# Side chains at the interface of a minibinder and an SCP2 protein

Our target is a bacterial SCP2 domain-containing protein.

Target sequence: MFDWNGVKTKANSDGEFGIHARMWDSTLRISIGDEKTRIDIEGGTIREIQDWYGGGPTDLAISASQQDWDELLRAVPKPFYQDLYPASIHHGFEITGDRDNYCAYYPAIRRLIEILREVRNAEV

Starting minibinder sequence: SGGLQREAEEILEEIRKRAKGKAKKEAEEAIEQIRELMKFFGKGVPEMDILFALDYYARKIKGLKAPEILEYAERLLEVIRRMMEEAQ

This is the structural model for those sequences.
């Protein structure tokens, strides 16, 4: 089970995420294989992370197999898994929804991916 | 270019030989990915995609902050920068 509470705590105290997400008001859906998670972002803060139940609008969705997510989140990932964009070009990551939102807030999305990687690799 | 790739490979070997302790394992992992990436040149992958990935792994090596390899990591980043200039 992935530590979404750790992600929320870490992102909400992260200066880089806060700066890049400061005007970002969006609902993001993360699909890791069959597991779907909704992340609500308002003004640079993750307001809520919860299971996605198939209802309501989402602005962006990032989806891939469990295997692709496992590699993206490794401490030293294989080529083109280092970042979400190349993983969407060269591997099985799919990014759907509002493309202007994706482009505008990519630095925040990139930092969020780095935070996911940090949480995944913090086995203490 | 083949000259810059040879220069990068020489620098990678110096990093591999000099890395010690905890930094050795992470440096070797990053070097492995860099060597895999360099195999993609000329094989239909956009060159800038390869170069952005090379930059990532070189910065990961520099980020180990190991004094025995830091200068070599900076030289590797410079070689990658020169490759980017040639690609543009």
């Amino acid at each position: 089970m992935f530590d979404w509470n750790g992600v929320k705590t870490k992102a909400n105290s992260d200066g880089e995420f806060g700066i890049h997400a400061r005007m970002w008001d969006s609902t993001l859906r993360i699909s890791i294989g069959d597991e779907k998670t909704r992340i609500d972002i308002e003004g640079g803060t993750i307001r809520e992370i919860q299971d996605w139940y198939g209802g309501g609008p989402t602005d962006l969705a990032i989806s891939a197999s469990q295997q692709d997510w496992d590699e993206l989140l490794r401490a030293v990932p294989k080529p083109f898994y280092q970042d979400l964009y190349p993983a969407s070009i060269h591997h099985g990551f799919e990014i759907t929804g509002d493309r202007d939102n994706y482009c505008a807030y990519y630095p925040a999305i990139r930092r969020l991916i780095e935070i996911l990687r940090e949480v995944r690799n913090a086995e203490v | 270019s083949g000259g810059l790739q040879r220069e990068a490979e020489e620098i990678l070997e110096e990093i591999r030989k000099r890395a010690k302790g905890k930094a050795k394992k992470e440096a070797e992992e990053a070097i492995e990915q860099i060597r895999e990436l360099m195999k993609f040149f000329g094989k239909g992958v956009p060159e800038m995609d390869i170069l952005f990935a090379l930059d990532y792994y070189a910065r990961k090596i520099k980020g180990l902050k190991a004094p025995e390899i830091l200068e070599y990591a900076e030289r590797l980043l410079e070689v990658i920068r020169r490759m980017m200039e040639e690609a543009q």

All the structures and effects we discuss are computed by a prediction model rather than measured, so real binding may differ.

## The binder's second and third helices

We begin with the binder mutation Y57->E, in helix 3, which is predicted to stabilize the complex. The tyrosine lies against target V76 and P77 and hydrogen bonds to the backbone of P77 and K78. Glutamate gives that up and hydrogen bonds to target Q82. Elsewhere, binder Q33, I50 and F52 pick up target V76, F80 and Y85, respectively, while binder K60 loses its packing against V76. The benefit may therefore be spread across the interface. This mutant becomes our baseline.

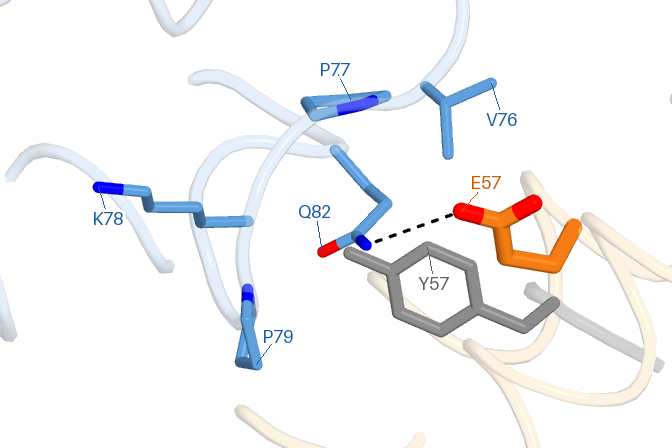
Y57->E, with the old side chain in gray, the new one in orange, and target V76, P77, K78, P79 and Q82 in blue. In every panel, a dashed line is a polar contact in that particular model; the description keeps to bonds found in a majority of the models.

Next comes F52->N, also in helix 3, and the prediction is a strongly destabilized complex. Phenylalanine rests on target Y85 and P86, whereas with asparagine the model cannot place the binder reliably. A small polar amide is probably a poor partner for those two rings.

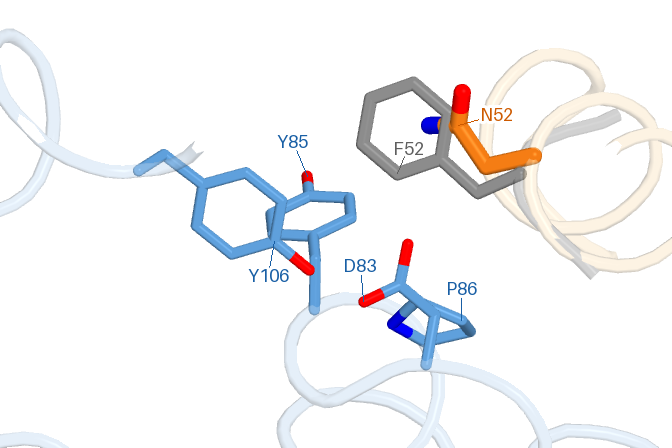
F52->N, overlaid on the baseline pose, near target Y85 and P86.

Over in helix 2, L37->A is predicted to destabilize the complex severely. Leucine covers P79 and F80 in a target loop, and the mutant has no dependable docking position. This baseline seems to need leucine's hydrophobic reach.

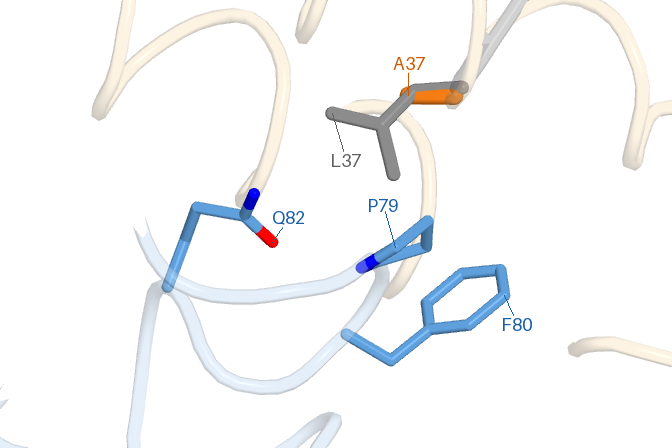
L37->A, overlaid on the baseline pose, beside target P79 and F80.

Now combine E26->I, F52->N and Y56->W, and we get a large predicted loss of stability. In the baseline, binder E26 has no lasting contact, F52 meets target Y85 and P86, and binder Y56 touches target Q82, E114 and R117. The mutant's placement is uncertain. F52->N is damaging alone, so it could be enough to explain this.

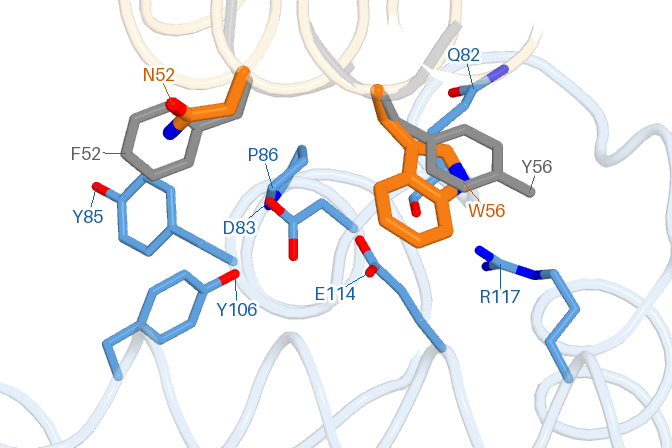
Y56->W and F52->N, overlaid on the baseline pose, with target Q82, Y85, P86, E114 and R117.

What about Y56->W alone? It is predicted to destabilize the complex greatly. Tryptophan keeps the contacts with target Q82, E114 and R117 and adds P77, but tyrosine's hydrogen bond to R117 disappears. In this baseline, that bond may be worth more than the surface of a larger ring.

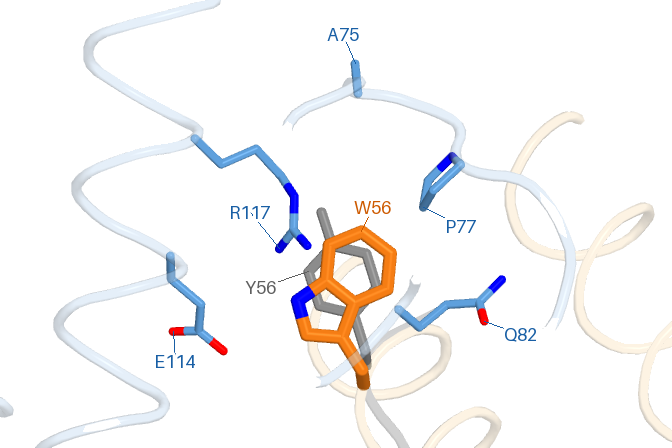
Y56->W among target P77, Q82, E114 and R117.

With Q33->N, in helix 2, the complex is predicted to be far less stable. Glutamine leans on target V76, and asparagine leaves the binder without a well-defined position. Both carry an amide, so the likely issue is reach, as asparagine is one methylene shorter.

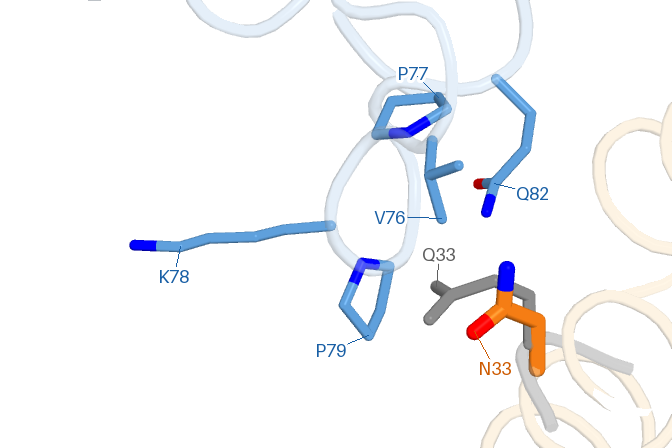
Q33->N beside target V76, P77, K78 and P79.

Back in helix 3, A53->Y is expected to destabilize the complex sharply. Alanine tucks against target Q82, and no convincing arrangement emerges with tyrosine. We can infer that a space suited to a methyl group has little room for an aromatic ring.

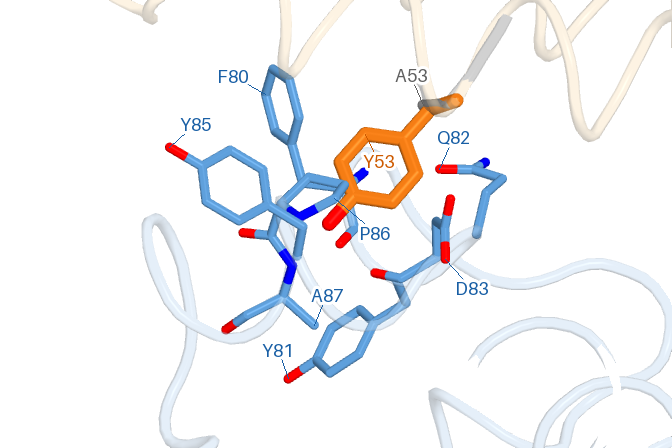
A53->Y, overlaid on the baseline pose, with target F80, Y81, Q82 and D83.

The mutation L37->S brings a steep drop in predicted stability. Where leucine contacts target P79 and F80, serine gives no trustworthy binding geometry. Like alanine, it is short, and its hydroxyl presumably offers little to those nonpolar rings.

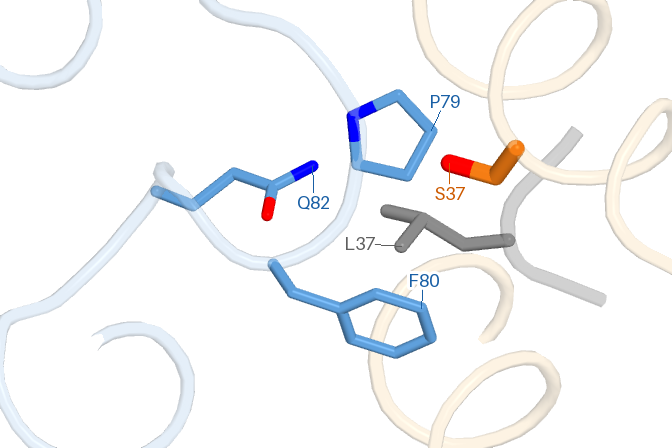
L37->S next to target P79, F80 and Q82.

## Around target F80, H90 and R117

Taken together, L37->A, F40->M and F52->D are predicted to destabilize the complex heavily. Binder L37 and F40 share target F80, with L37 also on P79, while binder F52 covers target Y85 and P86. The model cannot settle on a position for this mutant. Lost hydrophobic packing is a plausible cause, though we cannot divide the effect among the mutations.

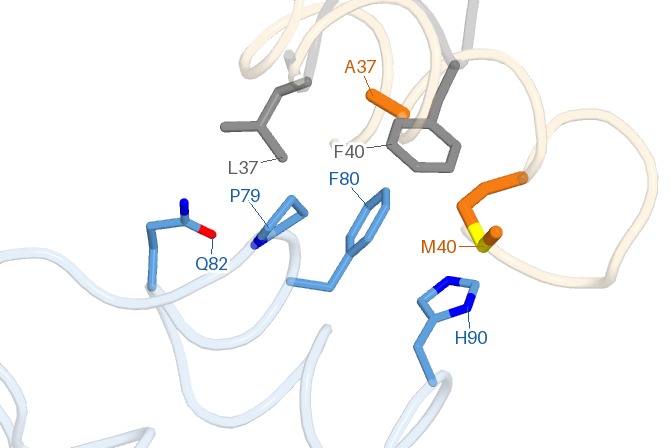
L37->A and F40->M with target P79, F80, Q82 and H90.

Our next mutant carries E29->I, Q33->V and D49->Y, and its predicted complex is much less stable. Binder E29 and Q33 both touch target V76, and binder D49 hydrogen bonds to target H90, on a helix. Once these polar residues become more hydrophobic, the docking is unresolved. Losing the aspartate may matter, as may putting beta-branched side chains into a helix.

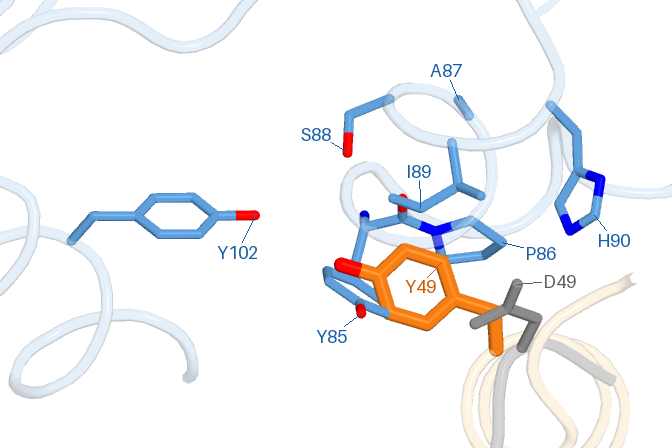
D49->Y, overlaid on the baseline pose, near target Y85, P86, I89 and H90.

For L37->A, F41->M and Y56->W, the model predicts major destabilization. Binder F41, in a loop, has no consistent partner, but the other two positions face target P79 and F80 on one side and Q82, E114 and R117 on the other. We get no reliable new contacts. Both L37->A and Y56->W hurt this baseline separately, so we learn little about F41.

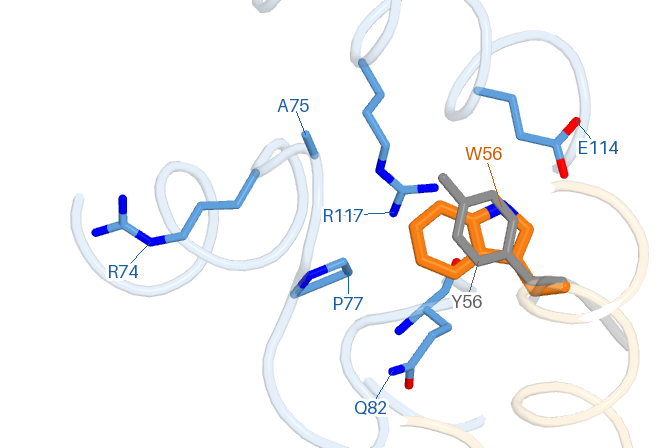
Y56->W, overlaid on the baseline pose, with target P77, Q82, E114 and R117.

Along helix 3, D49->M, Y56->Q and R59->F are predicted to destabilize the complex by a wide margin. The original side chains supply hydrogen bonds to target H90 and R117 and a salt bridge to target E114. Replacing binder R59 also removes a positive charge close to target R110, but any relief is apparently outweighed, and the binder's position becomes uncertain.

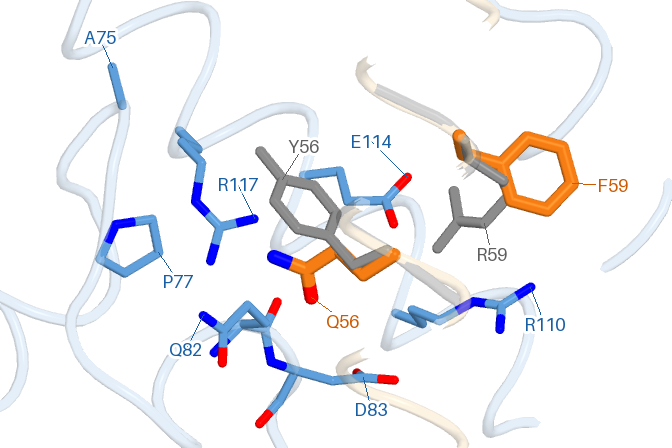
Y56->Q and R59->F, overlaid on the baseline pose, near target Q82, R110, E114 and R117.

Consider F40->V, in helix 2: predicted stability falls a long way. The binder's phenylalanine meets target F80, ring against ring, and with valine the model finds no clear fit. Valine is still hydrophobic, which suggests that size and shape count here too.

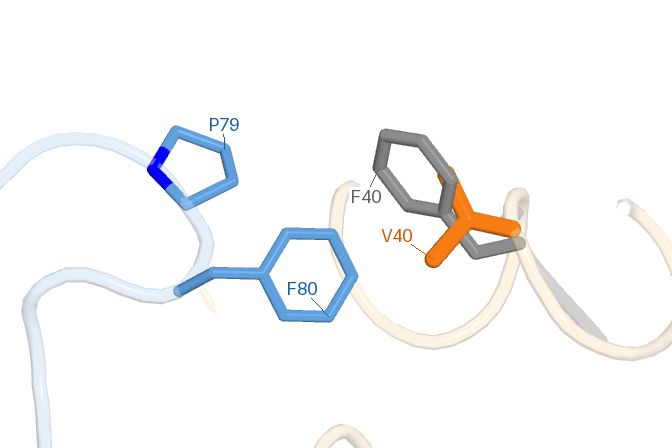
F40->V, overlaid on the baseline pose, beside target P79 and F80.

The combination of F52->Q, A53->N and I69->V is expected to destabilize the complex substantially. Binder I69 sits in a loop with no regular target contact, while F52 and A53 lie against target Y85, P86 and Q82. The mutant cannot be placed with confidence. Polar amides at those two packing positions are the likelier cause, although neither is tested alone.

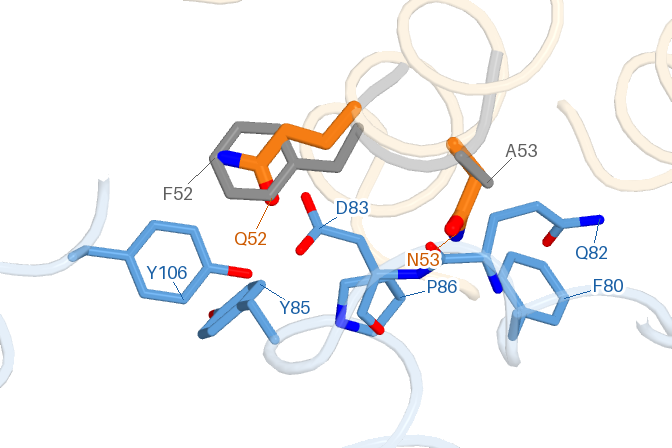
A53->N and F52->Q, overlaid on the baseline pose, with target F80, Q82, Y85 and P86.

## Target R110 and the loop from V76 to Q82

With D55->S, in helix 3, the predicted stability of the complex is essentially unchanged. Aspartate forms a salt bridge with target R110, whereas serine has no steady partner, and binder F52 gains a contact with target Y106. Either the bridge contributes little or the new packing offsets its loss. The baseline keeps D55.

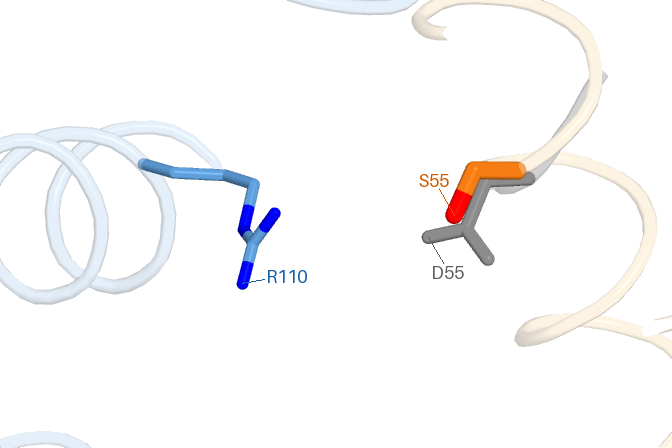
D55->S opposite target R110.

Put R6->E, F40->V and A53->N together, and the complex is predicted to be strongly destabilized. Binder R6, in helix 1, makes no persistent contact, while F40 and A53 touch target F80 and Q82, respectively. No dependable arrangement emerges for the mutant. Given its effect alone, F40->V could account for the result.

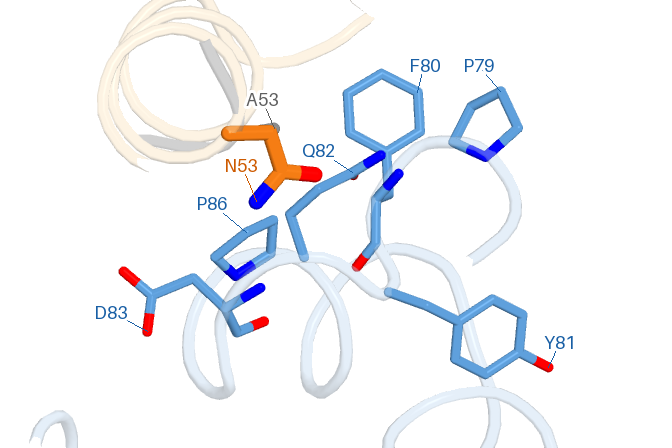
A53->N, overlaid on the baseline pose, among target P79, F80, Y81 and Q82.

Now take L37->A, Y56->W and E57->Y, which together are predicted to stabilize the complex. The binder shifts on the target. Its restored Y57 trades target Q82 for packing against V76, P77 and P79 and hydrogen bonds to the backbone of P77 and K78. Binder W56 sits on target P77 and Q82, giving up E114 and R117, and binder A37 keeps target P79 but lets go of F80.

Around them, binder E26 and E36 gain target V76 and P79, respectively. Packing is lost between binder Q33 and target V76, binder D49 and target H90, and binder I50 and target F80.

Notice that L37->A and Y56->W each hurt when position 57 is glutamate. Perhaps tyrosine holds the target loop in a position where the smaller residue at 37 and the larger ring at 56 both fit. All three mutations pass into the new baseline.

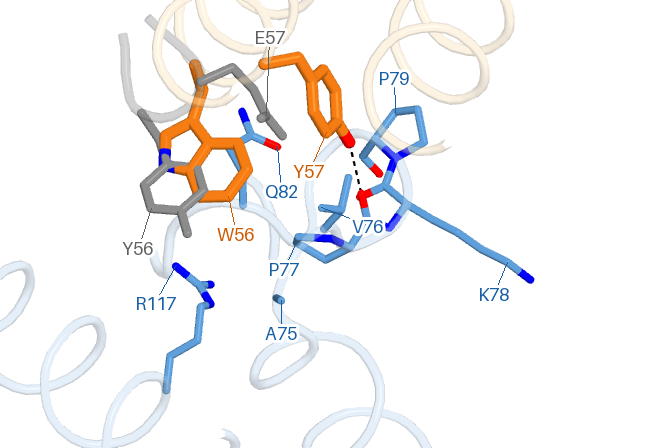
Y56->W and E57->Y with target V76, P77, K78, P79 and Q82.

On that baseline, I50->Y in helix 3 is predicted to destabilize the complex. Isoleucine only grazes target F80, while tyrosine makes fuller contact with it. The contacts do not explain the loss, and we keep I50.

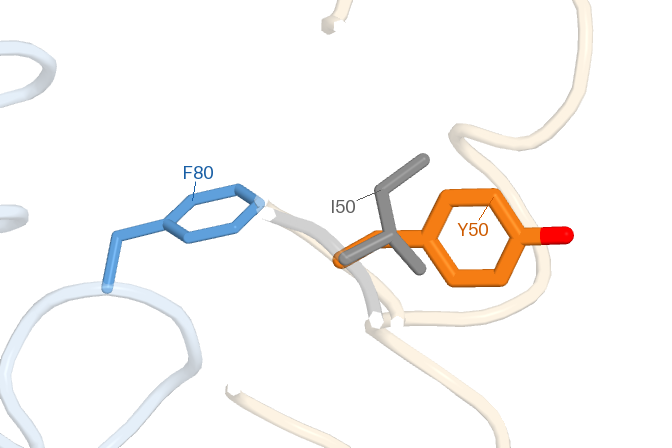
I50->Y beside target F80.

## The interface as a whole

The best design overall has this sequence: SGGLQREAEEILEEIRKRAKGKAKKEAEEAIEQIREAMKFFGKGVPEMDILFALDWYARKIKGLKAPEILEYAERLLEVIRRMMEEAQ

Because position 57 returns to tyrosine, it differs from the start only by L37->A and Y56->W. Its complex is predicted to be far more stable than the starting one, and the model is confident about the interface.

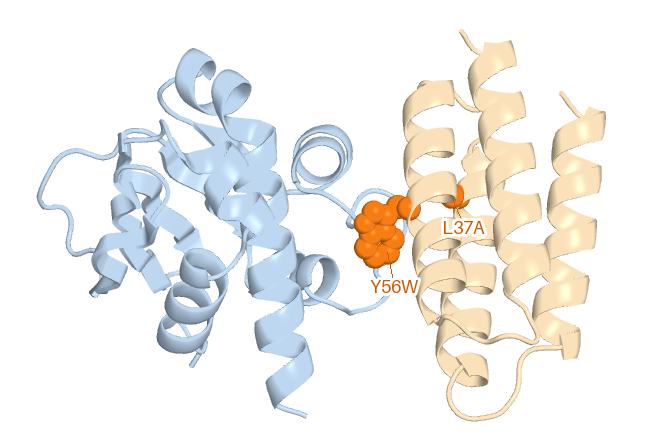
The whole final complex, with the target in pale blue, the binder in pale orange and the side chains that differ from the start as orange spheres.

So what does this target want? The predictions favor a binder that grips the target loop from A75 to Q82 with both packing and backbone hydrogen bonds. Tyrosine at binder position 57 does both jobs, and it fares best alongside tryptophan at 56 and alanine at 37. Binder K60 adds a hydrogen bond to the backbone of target A75.

Around target F80, the favored design places an aromatic F40, a nonpolar V45 and a small A53. Its long polar side chains also provide packing, with E26 and E29 on target V76, Q33 on target K78 and E36 on target P79. Beyond the loop, binder D49 hydrogen bonds to target H90.

The predictions argue against tyrosine at binder position 50 and, at least with glutamate at 57, against shortening Q33, shrinking F40, making F52 small and polar, or putting a large ring at 53. With that glutamate, they also disfavor a small residue at 37 or tryptophan at 56, so binder positions 37, 56 and 57 are best chosen as a set.